# Mutating a minibinder against an SseB N-terminal domain-containing protein

The starting design is a helical, 94-residue minibinder set against the SseB protein N-terminal domain-containing protein of Longimycelium tulufanense.

Target sequence: MAAAAFARSRRSRTVEQFRRRAVLVIVSTDQRPLIYTARRRRWVIAYSTARLVHGTHRVAAMTGAVLLRRIPPTVGIVLDPGWPHQTILHRGRKPRRAAQPAPVRWAA

Starting binder: NKKKSILRLLNKWSREARKEFKNDKEFLKFFERQKKKMIKILRSKKKITEKDVRAYEESLFRGARRLKSGLSFEQLIFLVLFVKKIKSLLSRPD

Modelled complex:
Amino acid sequence: MAAAAFARSRRSRTVEQFRRRAVLVIVSTDQRPLIYTARRRRWVIAYSTARLVHGTHRVAAMTGAVLLRRIPPTVGIVLDPGWPHQTILHRGRKPRRAAQPAPVRWAA
Amino acid sequence: NKKKSILRLLNKWSREARKEFKNDKEFLKFFERQKKKMIKILRSKKKITEKDVRAYEESLFRGARRLKSGLSFEQLIFLVLFVKKIKSLLSRPD
């Protein structure tokens, strides 16, 4: 129980720290985050600084908070892929007991 | 058994790479080289250290950046996830 609570708390702090960070997000011509599929999951790519973006890619500057609002909660974030500090960020641990599945009861 | 779990992971991810990236022979050859390198490390050492894992990771991404055809973002993410899974398996108690 303590180990699980500690792990959950650390993940929350990591996401909170990310929300305050300015990042450069790989985007489409419409300035929307591009979503990539790998391992049957959806991902966006972000960089902490411009010098880490290799190649010629369209990026948009935004905070982590803005990024998280713009992508579905099931979409993960890969931060600084290919660099030693690369990080994978997850949201959306569904509450196990919330019994709040995707609400199918909008009419019930 | 950590080593057996990593060997199963290597085979599983190799099969997935061949399915997802079947049209990129350079990437598939590269990934097979990374698989073989990890197998060699597993055979050569009783205990895999954090330094070994960092060296493997650094070498892997250095090689990926040198691919002549380039690396798609899907391939890059695939490699990031691959290394994360290896680190997860190696960090567990024996």
């Amino acid at each position: 129980m303590a180990a699980a609570a500690f792990a959950r708390s650390r993940r929350s702090r990591t996401v909170e720290q990310f929300r305050r960070r300015a990042v450069l997000v790989i985007v489409s011509t419409d300035q929307r985050p591009l979503i990539y599929t790998a391992r049957r999951r959806r991902w966006v790519i972000a960089y902490s600084t411009a010098r880490l973006v290799h190649g010629t890619h369209r990026v948009a500057a935004m905070t982590g908070a803005v990024l998280l609002r713009r992508i579905p909660p099931t979409v993960g974030i890969v931060l600084d892929p290919g660099w030693p500090h690369q990080t994978i960020l997850h949201r959306g641990r569904k509450p196990r007991r919330a019994a709040q599945p995707a609400p199918v009861r909008w009419a019930a | 058994n950590k080593k057996k779990s990593i060997l199963r992971l290597l085979n599983k991810w190799s099969r997935e790479a061949r399915k997802e990236f079947k049209n990129d022979k350079e990437f598939l050859k590269f990934f097979e080289r990374q698989k073989k390198k990890m197998i060699k490390i597993l055979r050569s050492k009783k205990k895999i250290t954090e330094k070994d894992v960092r060296a493997y990771e650094e070498s892997l991404f250095r090689g990926a950046r040198r691919l002549k055809s380039g690396l798609s973002f899907e391939q890059l993410i695939f490699l990031v996830l691959f290394v994360k899974k290896i680190k997860s398996l190696l960090s567990r108690p024996d």

The binder's fourth helix lays Phe73, Ile77, Val80 and Leu81 across a largely hydrophobic surface of target strands and loops. Its first helix meets target Arg39, and its third meets the loop around target Gly82. All structures here are modeled, and every binding verdict is a prediction drawn from them, not a measurement. Each variant is built on, and compared with, the baseline, meaning the best design so far.

## Glutamine in place of Glu57

Binder Glu57, in the third helix, hydrogen-bonds to target Gln86. Glutamine here is predicted to be an improvement, and this variant becomes the baseline. Gln57 bonds instead to the backbone of target Trp83 and Pro84, perhaps because an amide can donate hydrogen bonds that a carboxylate cannot.

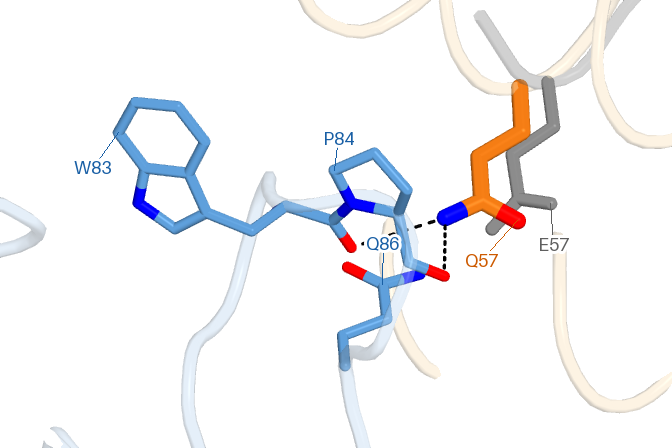
Glutamine (new, orange) in place of Glu57 (old, gray), with target Trp83, Pro84 and Gln86 in blue. Only one of the repeated predictions is pictured each time, with dashes for its possible hydrogen bonds; the text counts only contacts that most of the models share.

## Tryptophan in place of Leu76

Binder Leu76, in the fourth helix, rests on target Pro81. With tryptophan, the modeled interaction is essentially undisturbed, so leucine stays. The ring also reaches target His54 and Gly82, but binder Gln57 loses its backbone bonds, possibly canceling any gain.

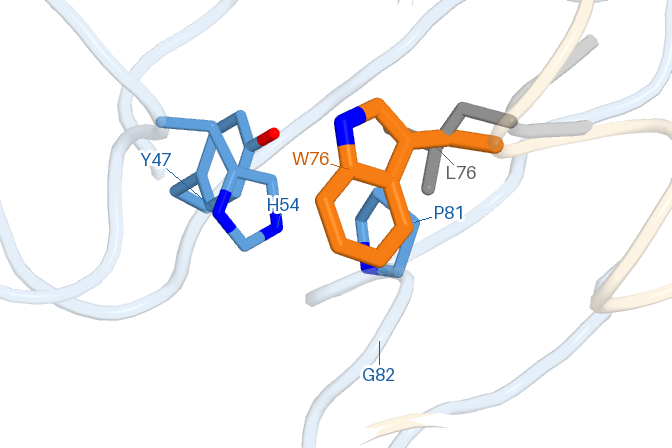
Tryptophan in place of Leu76, with target His54, Pro81 and Gly82.

## Tryptophan, alanine and phenylalanine in place of Phe73, Ile77 and Leu81

Binder Phe73 touches target Ile26, Tyr36, Ile45 and His57. Ile77 nestles among target Tyr36, Ala38, Trp43, Ile45 and Val78, while Leu81 meets target Arg39, Trp43 and Ile88.

The modeled complex suggests that these mutations greatly loosen binding. The binder shifts: Trp73 lies along target residues 34 to 36, Ala77 keeps only target Tyr36 of its old partners, and Phe81 moves onto the vacated patch. Losing isoleucine's bulk may drive this, though no mutation is isolated.

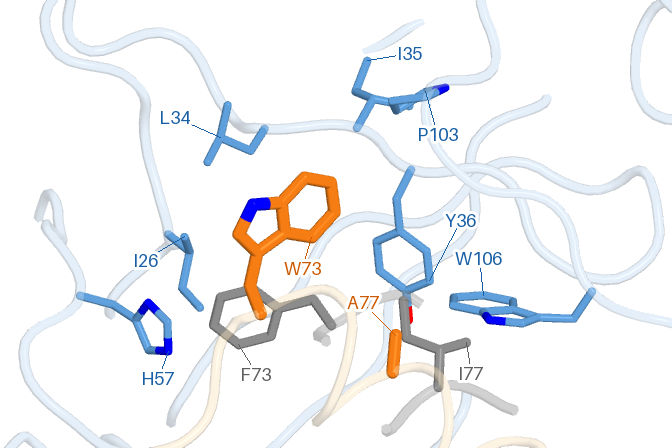
Tryptophan and alanine in place of Phe73 and Ile77, with target Leu34, Tyr36 and Trp106.

## Phenylalanine, asparagine and serine in place of Trp13, Phe73 and Glu74

Binder Trp13, in the first helix, leans on target Arg39, while Phe73 and Glu74 both touch target Tyr36. For this trio, the prediction is improved binding, and all three mutations enter the baseline.

Phe13 still meets target Arg39. Asn73 hydrogen-bonds to target Tyr36, and Ser74 to the backbone of target Thr37. Binder Glu20 also gains contacts. Short polar side chains may suit this strand's available bonding groups, but the credit belongs to the set.

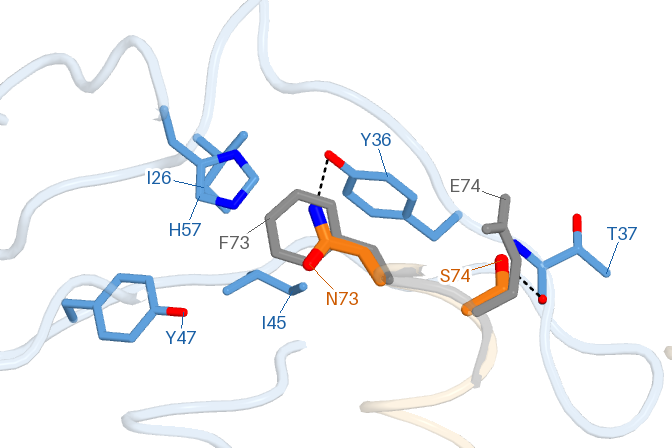
Asparagine and serine in place of Phe73 and Glu74, with target Tyr36, Thr37 and Ile45.

## Glycine, lysine and tyrosine in place of Glu20, Gln57 and Phe61

Binder Glu20 touches target Ala38 and bonds to the backbone of target Arg39. Gln57 bonds to the backbone of target Trp83, and Phe61 covers target Gly82 and Gln86. Together, the mutations are expected to make a looser binder.

Lys57 and Tyr61 hydrogen-bond to the target loop, but Gly20 has no lasting contact. Glycine might destabilize the first helix, although the other mutations could also be responsible.

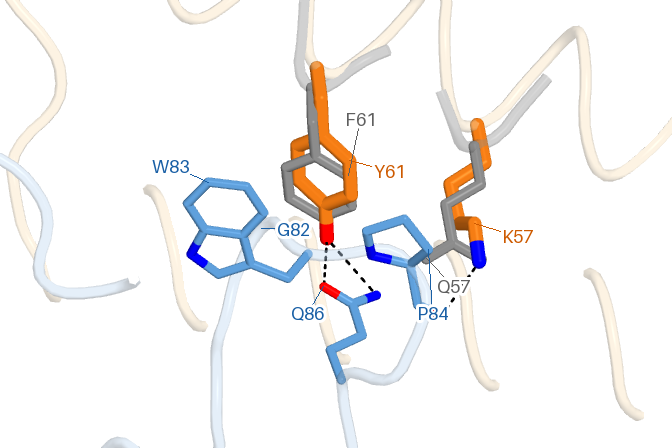
Tyrosine and lysine in place of Phe61 and Gln57, with target Gly82, Pro84 and Gln86.

## Serine in place of Leu76

Binder Leu76 sits against target Pro81. Consider serine here, which leaves predicted binding about the same and is not kept. It only grazes the proline, suggesting that this contact contributes little.

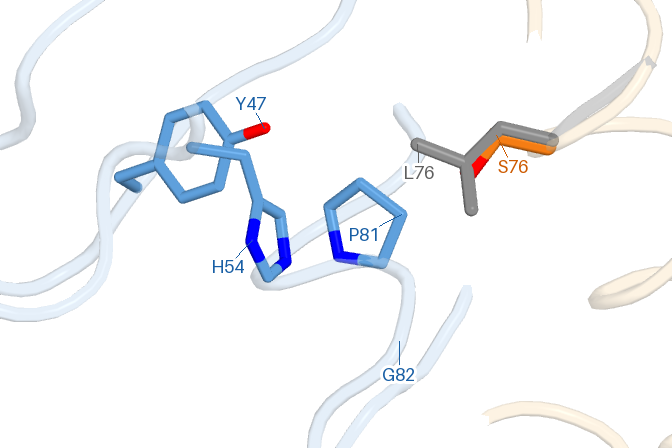
Serine in place of Leu76, with target His54 and Pro81.

## Glutamate in place of Lys12

Binder Lys12 holds a positive charge near target Arg39, also positive. Glutamate is predicted to be a wash, so lysine remains. A salt bridge does form, but competition from water may leave it worth little.

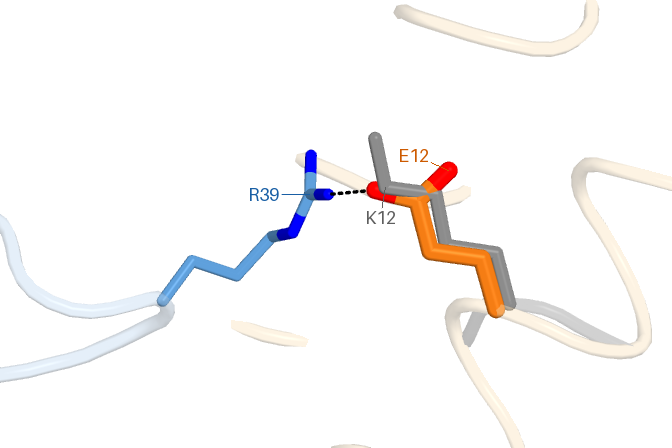
Glutamate in place of Lys12, with target Arg39.

## Valine, glutamine and isoleucine in place of Phe13, Arg65 and Leu76

Binder Phe13 lies against target Arg39, Arg65 brushes target His54 and Gly82, and Leu76 meets target Pro81. Due to these mutations, the modeled interaction is undermined.

Ile76 keeps the proline contact and Gln65 remains peripheral, while Val13 scarcely reaches the arginine. Lost aromatic packing is a plausible cause, though untested alone.

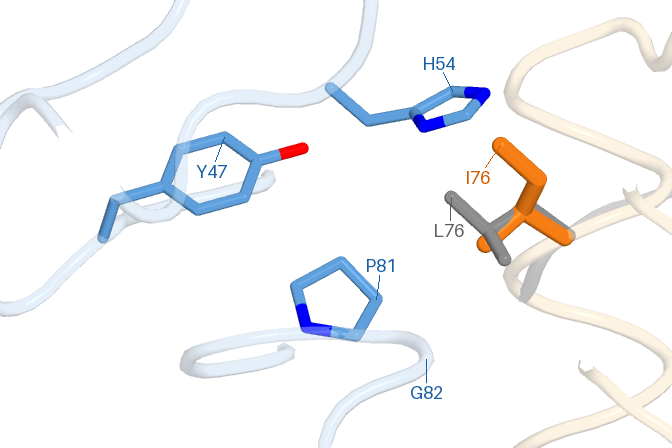
Isoleucine in place of Leu76, with target His54 and Pro81.

## Aspartate in place of Glu20

Binder Glu20 reaches from the first helix to target Ala38 and Arg39. The modeled complex suggests that aspartate hardly changes binding, and glutamate stays. The shorter side chain merely skims the arginine, so the original contacts appear dispensable.

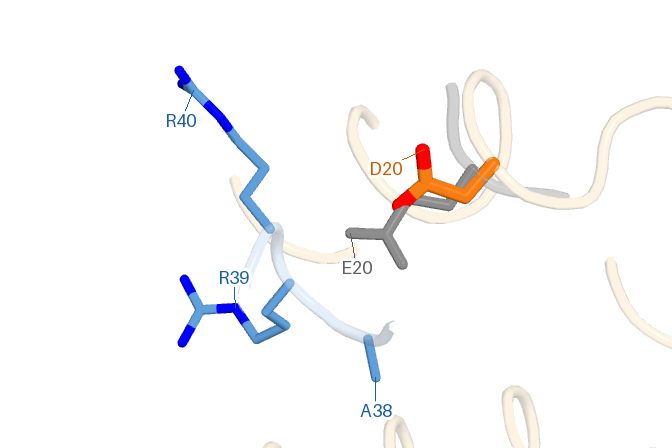
Aspartate in place of Glu20, with target Ala38, Arg39 and Arg40.

## Valine in place of Ile77

Binder Ile77 occupies the hydrophobic patch around target Trp43. For valine, the computed verdict is roughly unchanged binding, and the baseline stands. Val77 loses target Tyr36 but keeps the other partners, probably because it preserves a branched, nonpolar shape.

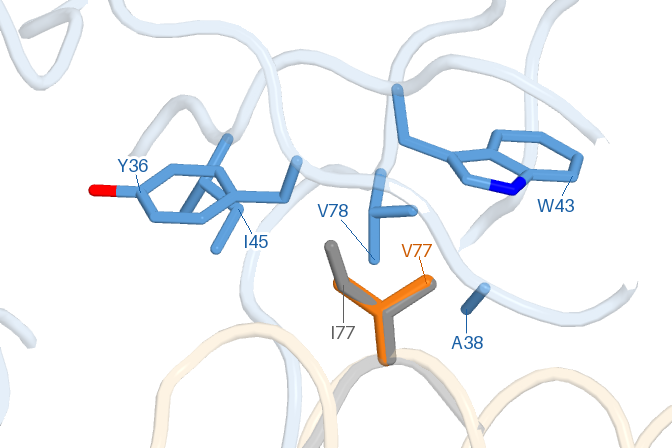
Valine in place of Ile77, with target Tyr36, Trp43 and Ile45.

## Phenylalanine, leucine and isoleucine in place of Met38, Ile77 and Val80

Binder Met38, in the second helix, has no consistent target contact. Ile77 fills the hydrophobic patch, and Val80 touches target Val78, Pro81, Gln86 and Ile88. The combination is predicted to make a far looser binder.

The mutated positions keep the same partners, so their contacts do not explain the drop. Elsewhere, binder Leu81 trades target Ile88 for Ala38, which binder Glu20 releases. Crowding at the interface or within the binder is possible.

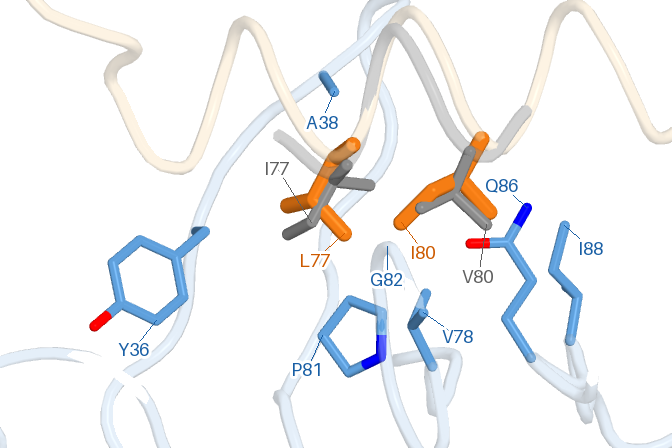
Leucine and isoleucine in place of Ile77 and Val80, with target Tyr36, Val78 and Ile88.

## Glutamine, alanine and isoleucine in place of Glu16, Glu20 and Phe61

Binder Glu16 forms a salt bridge with target Arg39, Glu20 bonds to that arginine's backbone, and Phe61 covers target Gly82 and Gln86. Consider these mutations together, which sharply worsen predicted binding.

Gln16 offers only a hydrogen bond, Ala20 loses contact, and Ile61 exchanges target Gln86 for Trp83. Removing both acids and removing the aromatic ring may each contribute.

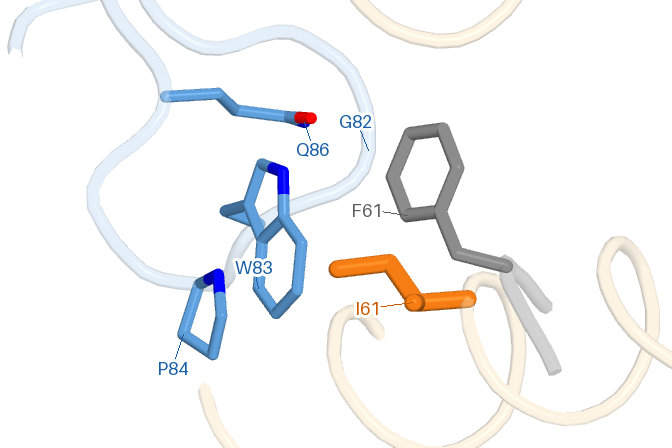
Isoleucine in place of Phe61, with target Gly82, Trp83 and Gln86.

## Histidine in place of Gln57

Binder Gln57 hydrogen-bonds to the backbone of target Trp83. Histidine is computed to be a wash and is not adopted. Its ring rests on target Pro84 and Gln86, perhaps compensating for the lost bond.

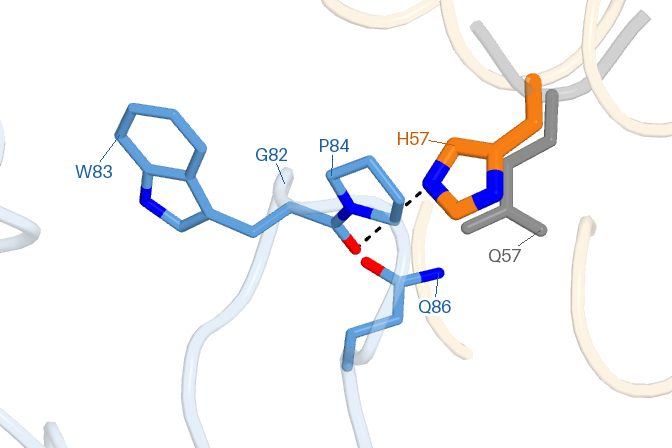
Histidine in place of Gln57, with target Trp83, Pro84 and Gln86.

## Tyrosine in place of Phe78

Binder Phe78, in the fourth helix, flanks target Arg39. With tyrosine, the predicted interaction holds steady, so phenylalanine stays. The ring keeps its contact, and the hydroxyl apparently adds little.

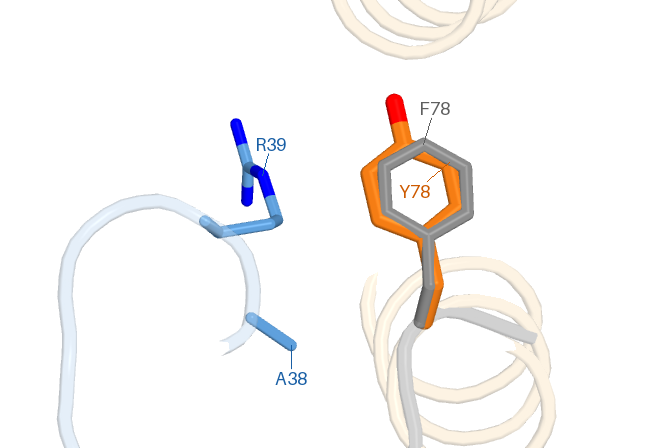
Tyrosine in place of Phe78, with target Ala38 and Arg39.

## Aspartate in place of Glu16

Binder Glu16 pairs its charge with target Arg39. The modeled complex suggests that aspartate leaves binding much as it was, and the baseline stands. The salt bridge survives, so charge may matter more than length.

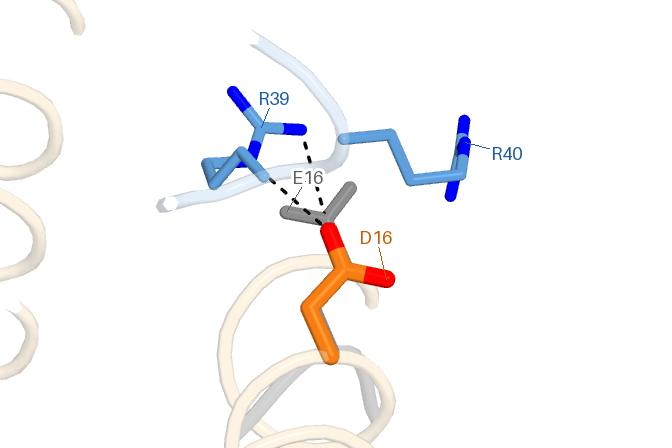
Aspartate in place of Glu16, with target Arg39 and Arg40.

## Tyrosine in place of Leu81

Binder Leu81 sits among target Arg39, Trp43 and Ile88. Tyrosine is expected to make a looser binder. Its partners are the same and offer no explanation, though a larger ring with a polar tip may fit poorly.

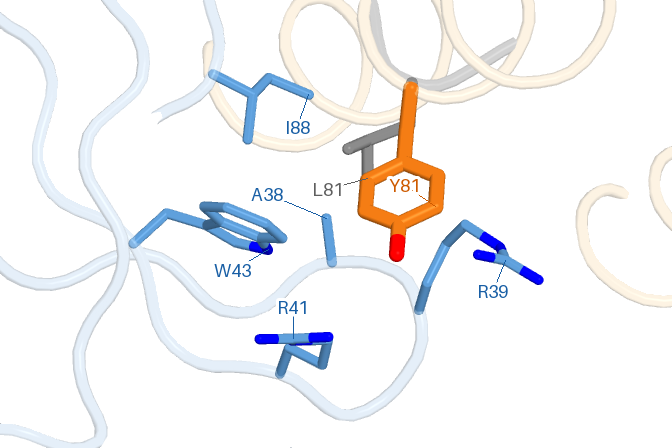
Tyrosine in place of Leu81, with target Arg39, Trp43 and Ile88.

## What this target wants from a binder

The best design carries phenylalanine in place of Trp13, glutamine in place of Glu57, asparagine in place of Phe73 and serine in place of Glu74. It is predicted to bind far better than the start, with a confidently modeled interface.

Final binder: NKKKSILRLLNKFSREARKEFKNDKEFLKFFERQKKKMIKILRSKKKITEKDVRAYQESLFRGARRLKSGLSNSQLIFLVLFVKKIKSLLSRPD

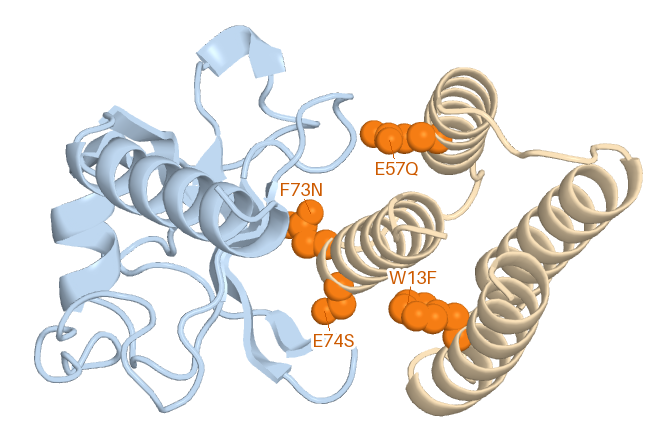
The final complex, with the target pale blue, the binder pale orange and mutated side chains as orange spheres.

The predictions favor a compact aliphatic center on the binder's fourth helix: isoleucine or valine at 77, with Val80 and Leu81 retained. Beside it, they favor short hydrogen-bonding residues at 73 and 74, facing target Tyr36 and Thr37, although these were tested only together with Phe13.

Around target Arg39, the favored designs keep aromatic rings at binder positions 13 and 78 and an acid at 16. Against the target's Gly82 loop, they have glutamine or histidine at 57 and phenylalanine at 61. Binder positions 12 and 76 appear tolerant, and 20 accepts either acid.

The predictions argue against tyrosine at binder position 81. Less certainly, because the mutations came in groups, they discourage alanine at 77, reshaping 77 and 80 together, removing the rings at 13 or 61, and stripping the acids near target Arg39.